# Reading an antibody interface with TusB, mutation by mutation

The starting design was an antibody Fv, made of heavy-chain (HC) and light-chain (LC) variable domains, modelled against the sulfurtransferase complex subunit TusB from Pseudomonadota. All structures and binding effects here were computed rather than measured, so they may be mistaken.

Target sequence: MTLHLLSRMIETREVAALLNATLRPGDTCLFIQSGVYLAVNNRFGELFSSPVSETVNFRALADHVSARGLSDLLAPKIHTIDYTEFVTLSAENDKCITW

Starting design: VH: QVQLVQSGAEVKKPGSSVKVSCKASGGSISDSFISWVRQAPGQGLEWMGWIFRLIDQTNYAQKFQGRVIITADESSNTAYMELNSLKSEDTAVYYCAKLPGYYIGSPSSSGDERSDIWGQGTMVTVSS VL: DIVLTQTPLSLPVSLGDQASISCRSSQSLVNSRGNTFLHWYLQKPGQSPKLLIYKVSNRASGVPDRFSGSGSGTDFTLKISRVEAEDLGVYFCSQDLQKLETTFGAGTKLELK

Modelled complex:
Amino acid sequence: MTLHLLSRMIETREVAALLNATLRPGDTCLFIQSGVYLAVNNRFGELFSSPVSETVNFRALADHVSARGLSDLLAPKIHTIDYTEFVTLSAENDKCITW
Amino acid sequence: QVQLVQSGAEVKKPGSSVKVSCKASGGSISDSFISWVRQAPGQGLEWMGWIFRLIDQTNYAQKFQGRVIITADESSNTAYMELNSLKSEDTAVYYCAKLPGYYIGSPSSSGDERSDIWGQGTMVTVSS
Amino acid sequence: DIVLTQTPLSLPVSLGDQASISCRSSQSLVNSRGNTFLHWYLQKPGQSPKLLIYKVSNRASGVPDRFSGSGSGTDFTLKISRVEAEDLGVYFCSQDLQKLETTFGAGTKLELK
């Protein structure tokens, strides 16, 4: 399984299409840094509209979300995690891709 | 494709400090864990800590807590390990590495995430 | 606190021999989700260490299939089915169960008789 680390805004359709084509069932997407803006309700729905996204786990790093004032704006599928959980996710996956 | 190139050998006196650099090429220093591991002559491997700059986190082995400082500079794509209050038993080769269970890839990466990457090592000799 | 004990510390072999190296942990290396955080490295003379096996039995990229890992909980084994000259060096087991805080075994030197 793959951990997809979303660390910045996705500004082009080409990157968005590549991300969605790369997702596999059981993968995890983790939003960090400015990538947490992709986890906001309207942006999240636009980015993750493919059927495979329903089999993907969505997480956001709590400190990065709160630092940007986004805690109440996250899409319903997003669950926040702390740094300890982040380290666990990184160790449990076979592969990590930073976007 | 990703490579880690370390600074050159150093000779230090007891009580002084050393700062070893680890420059990444073909990838970012910031988007994965960078670990520091040392090896005294004829001895085994000893983990010192890691940094993951993108999440602003460090973790140190208890033995080195209070003496080691691990940092990274995104603008120079370089990680650093500073060891203070040096003793003769700190004489070792110091490695930086991207170890298994850490992030080492990107969408454009040709690397296999099931591999590790090590710097060439930096010999630090502490003698009076 | 987790101590890894490797045996033997030295393993003299002839080329073509089968070799077996043991690593025992003072605590279980299995986390609450059933993953086991035991890895094997080879350090060839004059070189940096390099990953061979991760999470007990998975070969790292480029590692030949003559290398295999096995074990569970606290007892682990690395086997080499036919030793080649490029396999000589020091083998380390490692664990990183808690927050990727790594410890290493003392090493096993695989050397020619």
């Amino acid at each position: 399984m793959t951990l997809h680390l979303l660390s910045r805004m996705i500004e082009t359709r080409e990157v968005a299409a590549l991300l969605n084509a790369t997702l596999r069932p059981g993968d995890t997407c983790l939003f960090i840094q400015s990538g947490v803006y992709l986890a906001v309700n309207n942006r999240f729905g636009e980015l993750f509209s493919s059927p495979v996204s329903e089999t993907v786990n969505f997480r956001a790093l709590a400190d990065h979300v709160s630092a940007r004032g986004l805690s109440d704006l996250l899409a319903p599928k997003i669950h926040t995690i702390d740094y300890t959980e982040f380290v666990t996710l990184s160790a449990e996956n076979d592969k990590c891709i930073t976007w | 494709q990703v490579q880690l190139v370390q600074s050159g050998a150093e000779v230090k006196k007891p009580g002084s400090s050393v700062k070893v650099s680890c420059k990444a090429s073909g990838g970012s220093i910031s988007d994965s864990f960078i670990s520091w591991v040392r090896q005294a002559p004829g001895q085994g491997l000893e983990w010192m800590g890691w940094i993951f700059r993108l999440i602003d986190q460090t973790n140190y082995a208890q033995k080195f807590q209070g003496r080691v400082i691990i940092t990274a500079d995104e603008s120079s794509n370089t990680a650093y390990m500073e060891l203070n209050s040096l003793k003769s038993e700190d004489t070792a080769v110091y490695y930086c590495a991207k170890l298994p269970g850490y992030y080492i890839g990107s969408p454009s990466s040709s690397g296999d995430e099931r591999s590790d990457i090590w710097g060439q090592g930096t010999m630090v000799t502490v003698s009076s | 606190d987790i101590v890894l004990t490797q045996t033997p510390l030295s393993l003299p072999v002839s080329l073509g021999d089968q070799a077996s190296i043991s690593c025992r942990s003072s605590q279980s290396l299995v986390n609450s989700r059933g993953n086991t955080f035991l890895h094997w490295y080879l350090q060839k003379p004059g070189q940096s260490p390099k990953l061979l096996i991760y999470k007990v039995s998975n070969r790292a990229s480029g590692v030949p299939d003559r290398f295999s890992g096995s074990g569970s909980g606290t007892d682990f084994t690395l086997k080499i089915s036919r030793v080649e000259a490029e396999d000589l060096g020091v083998y380390f087991c490692s664990q990183d169960l808690q927050k990727l805080e790594t410890t290493f075994g003392a090493g096993t030197k695989l050397e020619l008789k």

Numbering runs sequentially along each chain, not by an antibody scheme, and binder residues are marked HC or LC.

Much of the Fv sat along the target helix running from Y83 to E92. HC Q57 lay against Y83, HC F52 against F86, and HC F33 and HC W50 against V87. LC L100 spanned V87 and A91, and LC F37 also met A91. At the end of the helix, E92 took a salt bridge from LC R33 and a hydrogen bond from LC N31, while LC K55 bonded to the backbone of A91 and E92.

Beside the helix, HC I55 bridged target F86 and L61, and HC L54 reached the loop holding I32 and Q33. CDR-H3 met the target's terminal strand, K95 to W99, through HC G105, HC P107 and HC E113. Each round was built on and compared with the best design so far, called the baseline.

## The target helix and the loops around it

Round 1 paired HC F52W with HC Q57E, and predicted binding strength was probably lower than for the baseline. The original residues had rested on target F86 and Y83, respectively. The variant could not be placed reliably, so its contacts were unknown. A bulkier ring or a new negative charge may have suited this aromatic patch poorly. Neither mutation was kept.

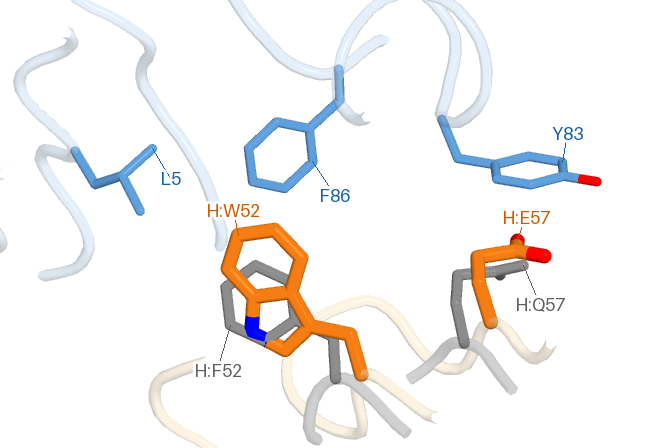
HC F52W and HC Q57E are shown near target L5, Y83 and F86, with old side chains in gray, new ones in orange and target residues in blue. The close-ups each come from a single predicted structure, whose polar contacts are dashed; some don't hold up in repeat predictions, and the text doesn't count them.

Round 2 combined HC G101E with LC K99S, and the computed change in binding was negligible. HC G101 had grazed target S90 and A91, and the glutamate grazed only S90. LC K99 had brushed T84 and V87, and the serine brushed only V87. Such marginal contacts probably left little to lose, and the baseline stood.

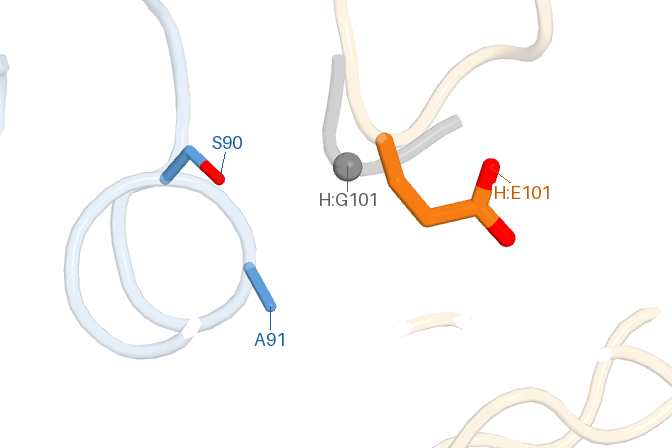
HC G101E is shown beside target S90 and A91.

Round 3 introduced HC F52E, HC I55Y and LC R33H, which the model said greatly weakened the interface. The two HC residues had covered target F86 and L61, and LC R33 had paired with E92. No dependable pose emerged, and the set was dropped. A charge facing a hydrophobic patch, crowding by tyrosine and loss of the salt bridge were all plausible causes.

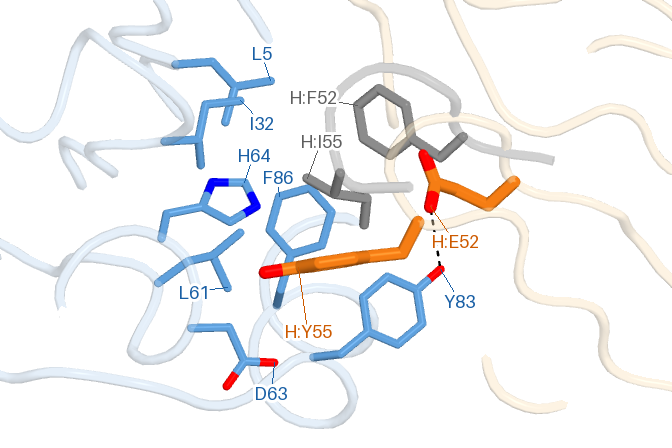
HC I55Y and HC F52E are shown among target residues including L61, Y83 and F86.

Round 4 tested LC R33L alone, and modelled binding appeared weaker than for the baseline. The arginine had both lain against target E92 and balanced its charge. Leucine can supply nonpolar contact but no salt bridge, so the charge pair probably mattered, although the variant's pose was too uncertain to confirm this. Arginine stayed.

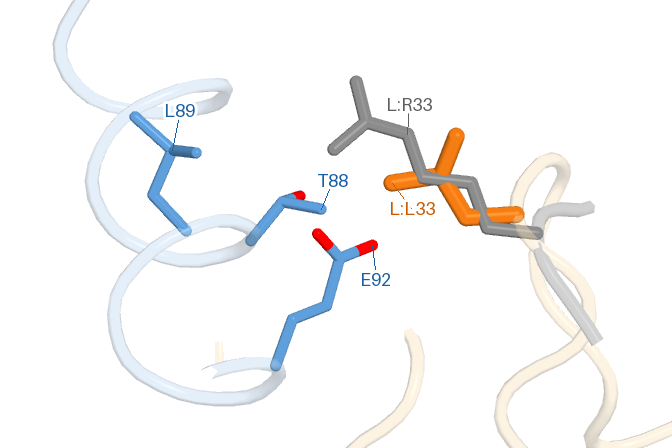
LC R33L is shown with target T88, L89 and E92.

Round 5 brought together HC F33Y, HC L54T, HC Q57F and LC R33I, and the predicted change in binding was a decrease. The original side chains had contacted target V87, I32, Y83 and E92, in that order. The variant had no trustworthy pose and was discarded. Losing the arginine again could have been enough, though the HC mutations may have contributed.

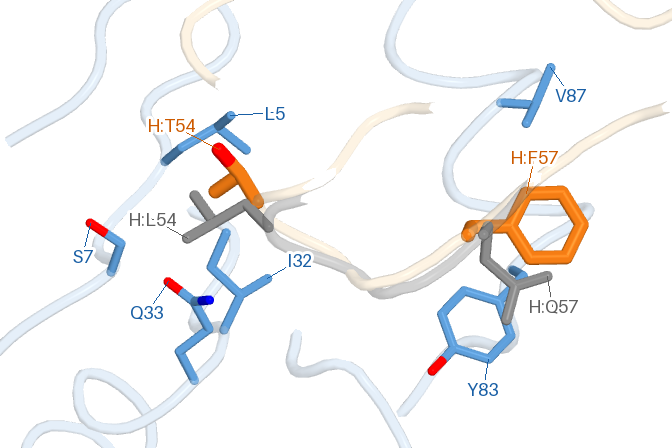
HC L54T and HC Q57F are shown with target residues including I32, Q33 and Y83.

Round 6 made LC N35S, which the model said left the interface about as strong as before. Asparagine and serine both only skimmed target E92, suggesting that this position contributed less than its neighbor LC R33. Elsewhere, HC F52 picked up a contact with target L5, to no evident benefit. The baseline was unchanged.

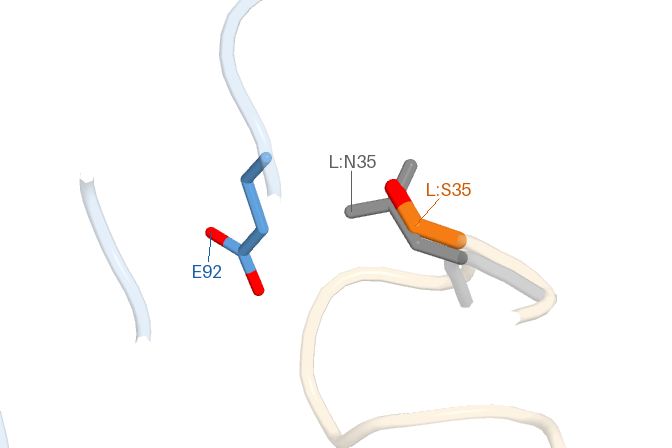
LC N35S is shown next to target E92.

## From the helix to the neighboring loops and strand

Round 7 combined HC D56T, HC P107Q, LC N31K and LC R33N, and predicted binding strength fell far below the baseline's. HC D56 had made only faint contact with target Q33, but HC P107 had lain across I97, T98 and W99, and both LC residues had held E92. The variant could not be positioned with confidence and was set aside. Disturbing the strand and helix contacts together may explain the size of the loss.

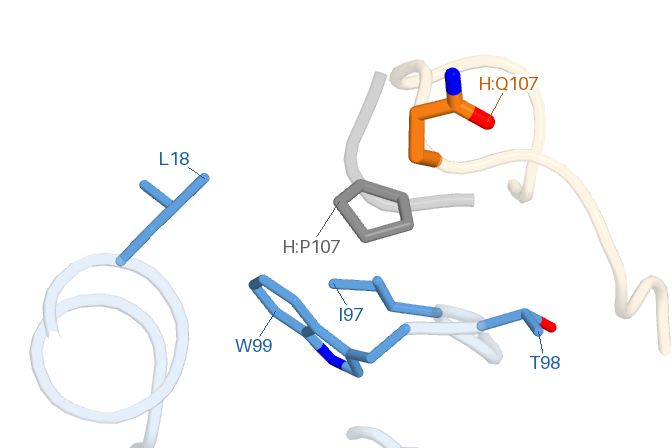
HC P107Q is shown with target L18, I97, T98 and W99.

Round 8 combined HC D31E, HC G101E, LC K99N and LC L100R, and the computed change in binding was an increase. HC E31 still only grazed target T98, HC E101 had no lasting contact, and LC N99 remained at the fringe of T84 and V87. LC R100 kept the leucine's contact with V87 but lost A91. Elsewhere, HC D56 gained a hydrogen bond to target H64. These shifts did not clearly explain the gain or single out a mutation. All four entered the baseline.

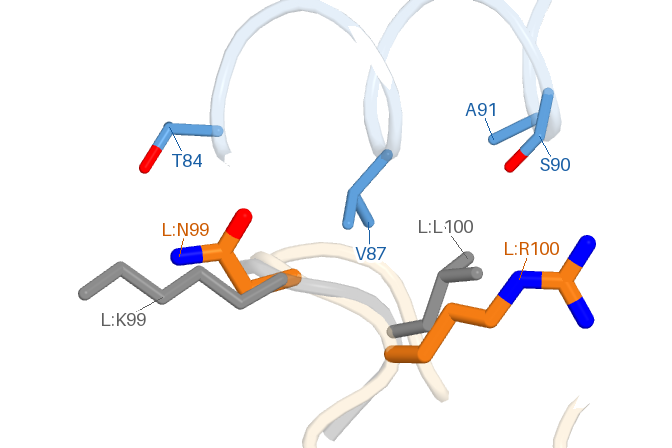
LC L100R and LC K99N are shown along target T84, V87, S90 and A91.

Round 9 introduced HC L54D, HC Q57E, HC Y102N and HC S106F, which were predicted to weaken the interface severely. HC L54 had nestled against target S7 and I32, with a backbone hydrogen bond to Q33, and HC Q57 had rested on Y83. The other two positions had made little or no steady contact. With no reliable pose, the cause stayed uncertain, but carboxylates are costly to shield from water and may have fitted those packing sites badly. None was retained.

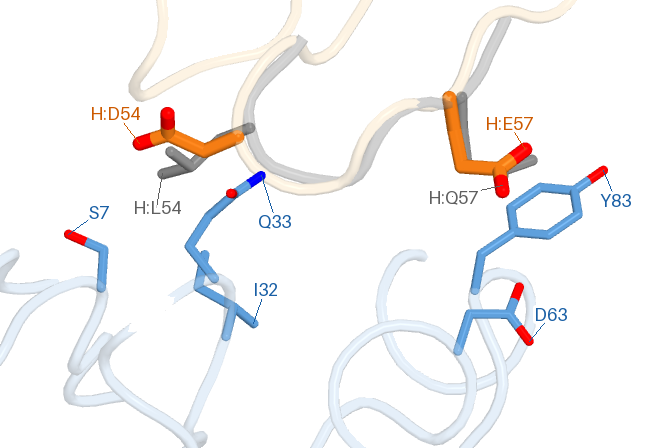
HC L54D and HC Q57E are shown near target S7, I32, Q33, D63 and Y83.

## CDR-H3 and the terminal strand

Round 10 tested HC G105A, and modelled binding strength seemed level with the baseline. Glycine had formed backbone-to-backbone hydrogen bonds with target C96 and T98, and alanine preserved them. Such bonds need no particular side chain, which may be why the added methyl made little difference. The baseline kept its glycine.

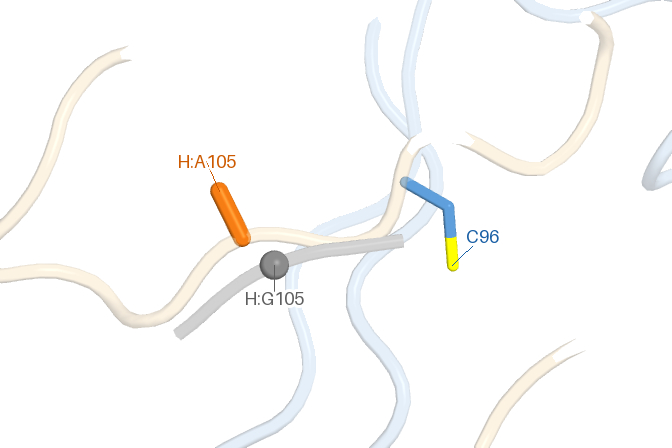
HC G105A is shown beside target C96.

Round 11 joined HC L99N and HC Y103F to HC G105A, and the predicted change in binding was an increase. HC position 99 had no steady target contact before or after, and either ring at HC position 103 only brushed C96. This time HC A105 gave up the backbone bonds and merely grazed T98, while HC E31 settled against T98. The contacts offered no clear explanation. Since the alanine alone had been neutral, the gain presumably needed at least one of its companions, perhaps through loop shape. All three were carried forward.

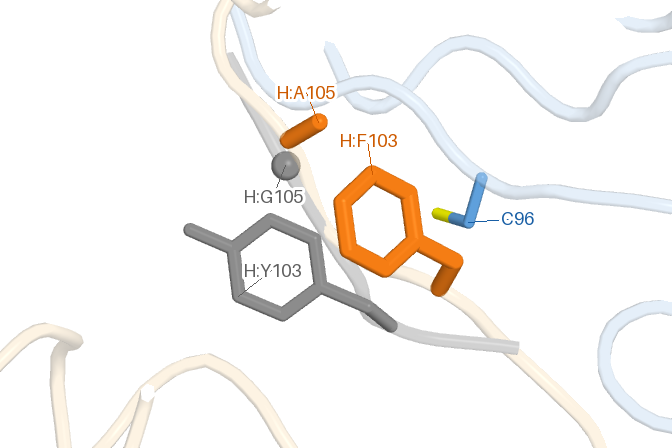
HC Y103F and HC G105A are shown with target C96.

Round 12 tested HC Y102F, which the model said greatly strengthened the interface. The tyrosine had made no persistent contact, whereas phenylalanine packed against target L5 and C96. Its neighbors engaged too: HC E101 gained a backbone-to-backbone hydrogen bond with C96, and HC F103 gained one with T98 and leaned on K95. HC P107 lost its contact with W99.

Tyrosine differs from phenylalanine only by a hydroxyl, which is costly to bury without a partner. Removing it probably let the ring settle into a nonpolar site and drew the loop alongside the target strand. This variant became the baseline.

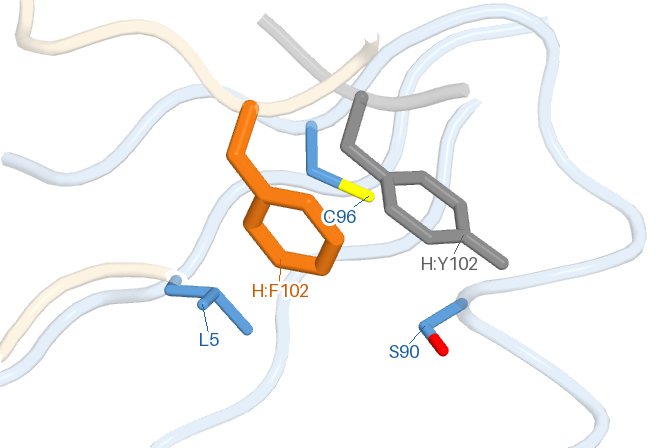
HC Y102F is shown near target L5, S90 and C96, with the two designs superposed.

Round 13 combined HC F52V, HC F103S and LC R100S, and predicted binding strength was far lower than for the baseline. HC F52 had met target F86, and HC F103 had lain on K95 while pairing with the backbone of C96 and T98. LC R100 by then covered V87 and A91 and hydrogen-bonded to S90. Each replacement was smaller, so lost packing was a likely cause, though the variant gave no clear pose to check. The baseline stood.

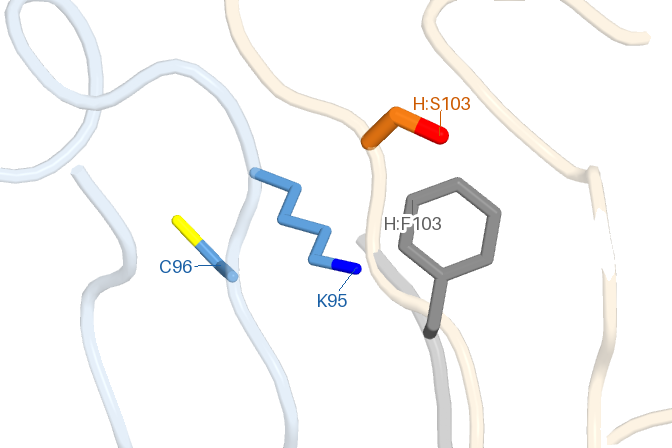
HC F103S is shown near target K95 and C96, with the two designs superposed.

## The CDR1 loops and CDR-H2

Round 14 paired HC E31S with LC N35K, and the computed change in binding was an increase. Serine kept the glutamate's contact with target T98 but gave up a salt bridge to R8, and HC I104 gained packing against T98. LC K35, like the asparagine, only skimmed E92. The new packing or a longer-range attraction between lysine and E92 may have helped, but the two mutations were not tested separately. Both joined the baseline.

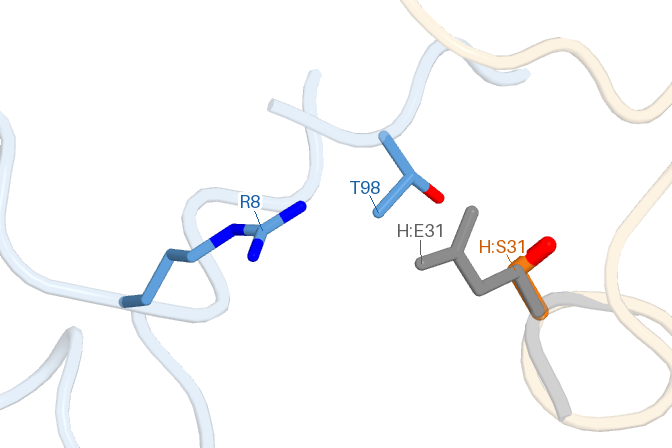
HC E31S is shown with target R8 and T98.

Round 15 paired HC I55S with HC I104V, which were predicted to weaken the interface sharply. HC I55 had contacted target L61, Y83 and F86, and serine stayed by the aromatics but no longer reached L61. HC V104 only brushed I97 and T98, where isoleucine had pressed on T98. LC F37 gained a contact with E92. Both mutations removed nonpolar surface, a plausible reason for the loss, and both isoleucines were retained.

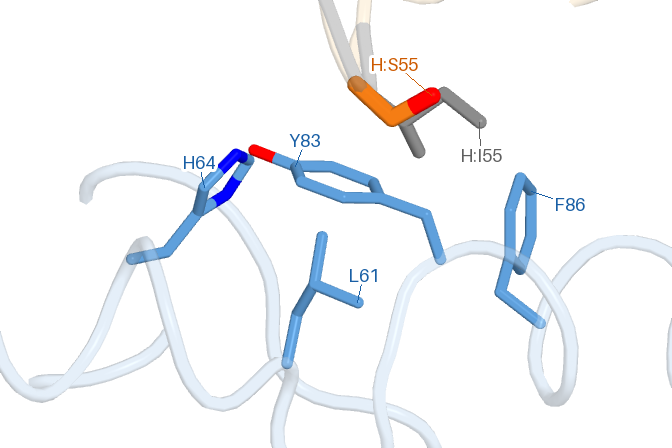
HC I55S is shown among target L61, H64, Y83 and F86.

Round 16 tested HC L54M, and modelled binding strength appeared about equal to the baseline's. Leucine had fitted against target S7, I32 and Q33. Methionine contacted I32 and T98 and kept the backbone hydrogen bond to Q33. One hydrophobic side chain apparently stood in for the other, and the baseline kept leucine.

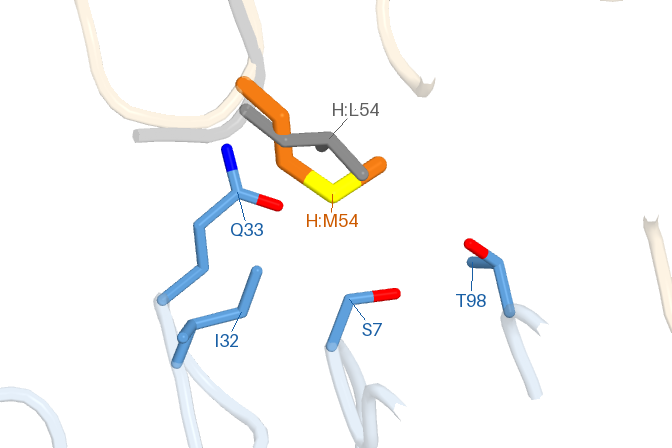
HC L54M is shown with target S7, I32, Q33 and T98.

## The whole interface

The best design was the baseline set in round 14, predicted to bind far better than the start. Relative to the start, its HC carried D31S, L99N, G101E, Y102F, Y103F and G105A, and its LC carried N35K, K99N and L100R.

Final design: VH: QVQLVQSGAEVKKPGSSVKVSCKASGGSISSSFISWVRQAPGQGLEWMGWIFRLIDQTNYAQKFQGRVIITADESSNTAYMELNSLKSEDTAVYYCAKNPEFFIASPSSSGDERSDIWGQGTMVTVSS VL: DIVLTQTPLSLPVSLGDQASISCRSSQSLVNSRGKTFLHWYLQKPGQSPKLLIYKVSNRASGVPDRFSGSGSGTDFTLKISRVEAEDLGVYFCSQDLQNRETTFGAGTKLELK

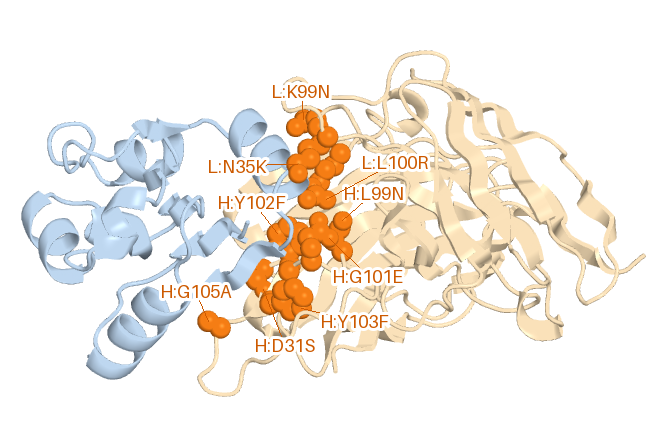
The whole final complex is shown with the target in pale blue, the binder in pale orange and the side chains that differ from the start as orange spheres.

Along the target's terminal strand, the predictions favored a CDR-H3 that paired backbone to backbone with C96 and T98, as HC E101, HC F103 and HC A105 did in the final design. Nonpolar side chains at HC positions 102 to 105 packed along that strand. The clearest single preference was for phenylalanine over tyrosine at HC position 102, beside target C96.

Over target L61, Y83, F86 and V87, the predictions favored aromatic and branched hydrophobic side chains, supplied by HC F33, HC W50, HC F52 and HC I55, with neutral HC Q57 beside Y83. Leucine and methionine served about equally at HC position 54, against target I32. Farther along the helix, the favored design had LC R100 reaching V87, S90 and A91, and positively charged LC R33 paired with E92, supported by LC N31.

The predictions argued against replacing LC R33, placing acids at HC positions 52, 54 or 57, and shrinking HC F52, HC I55, HC F103, HC I104 or LC R100. Only the first of these cautions was backed by an isolated mutation, so the others were inferences from combined changes.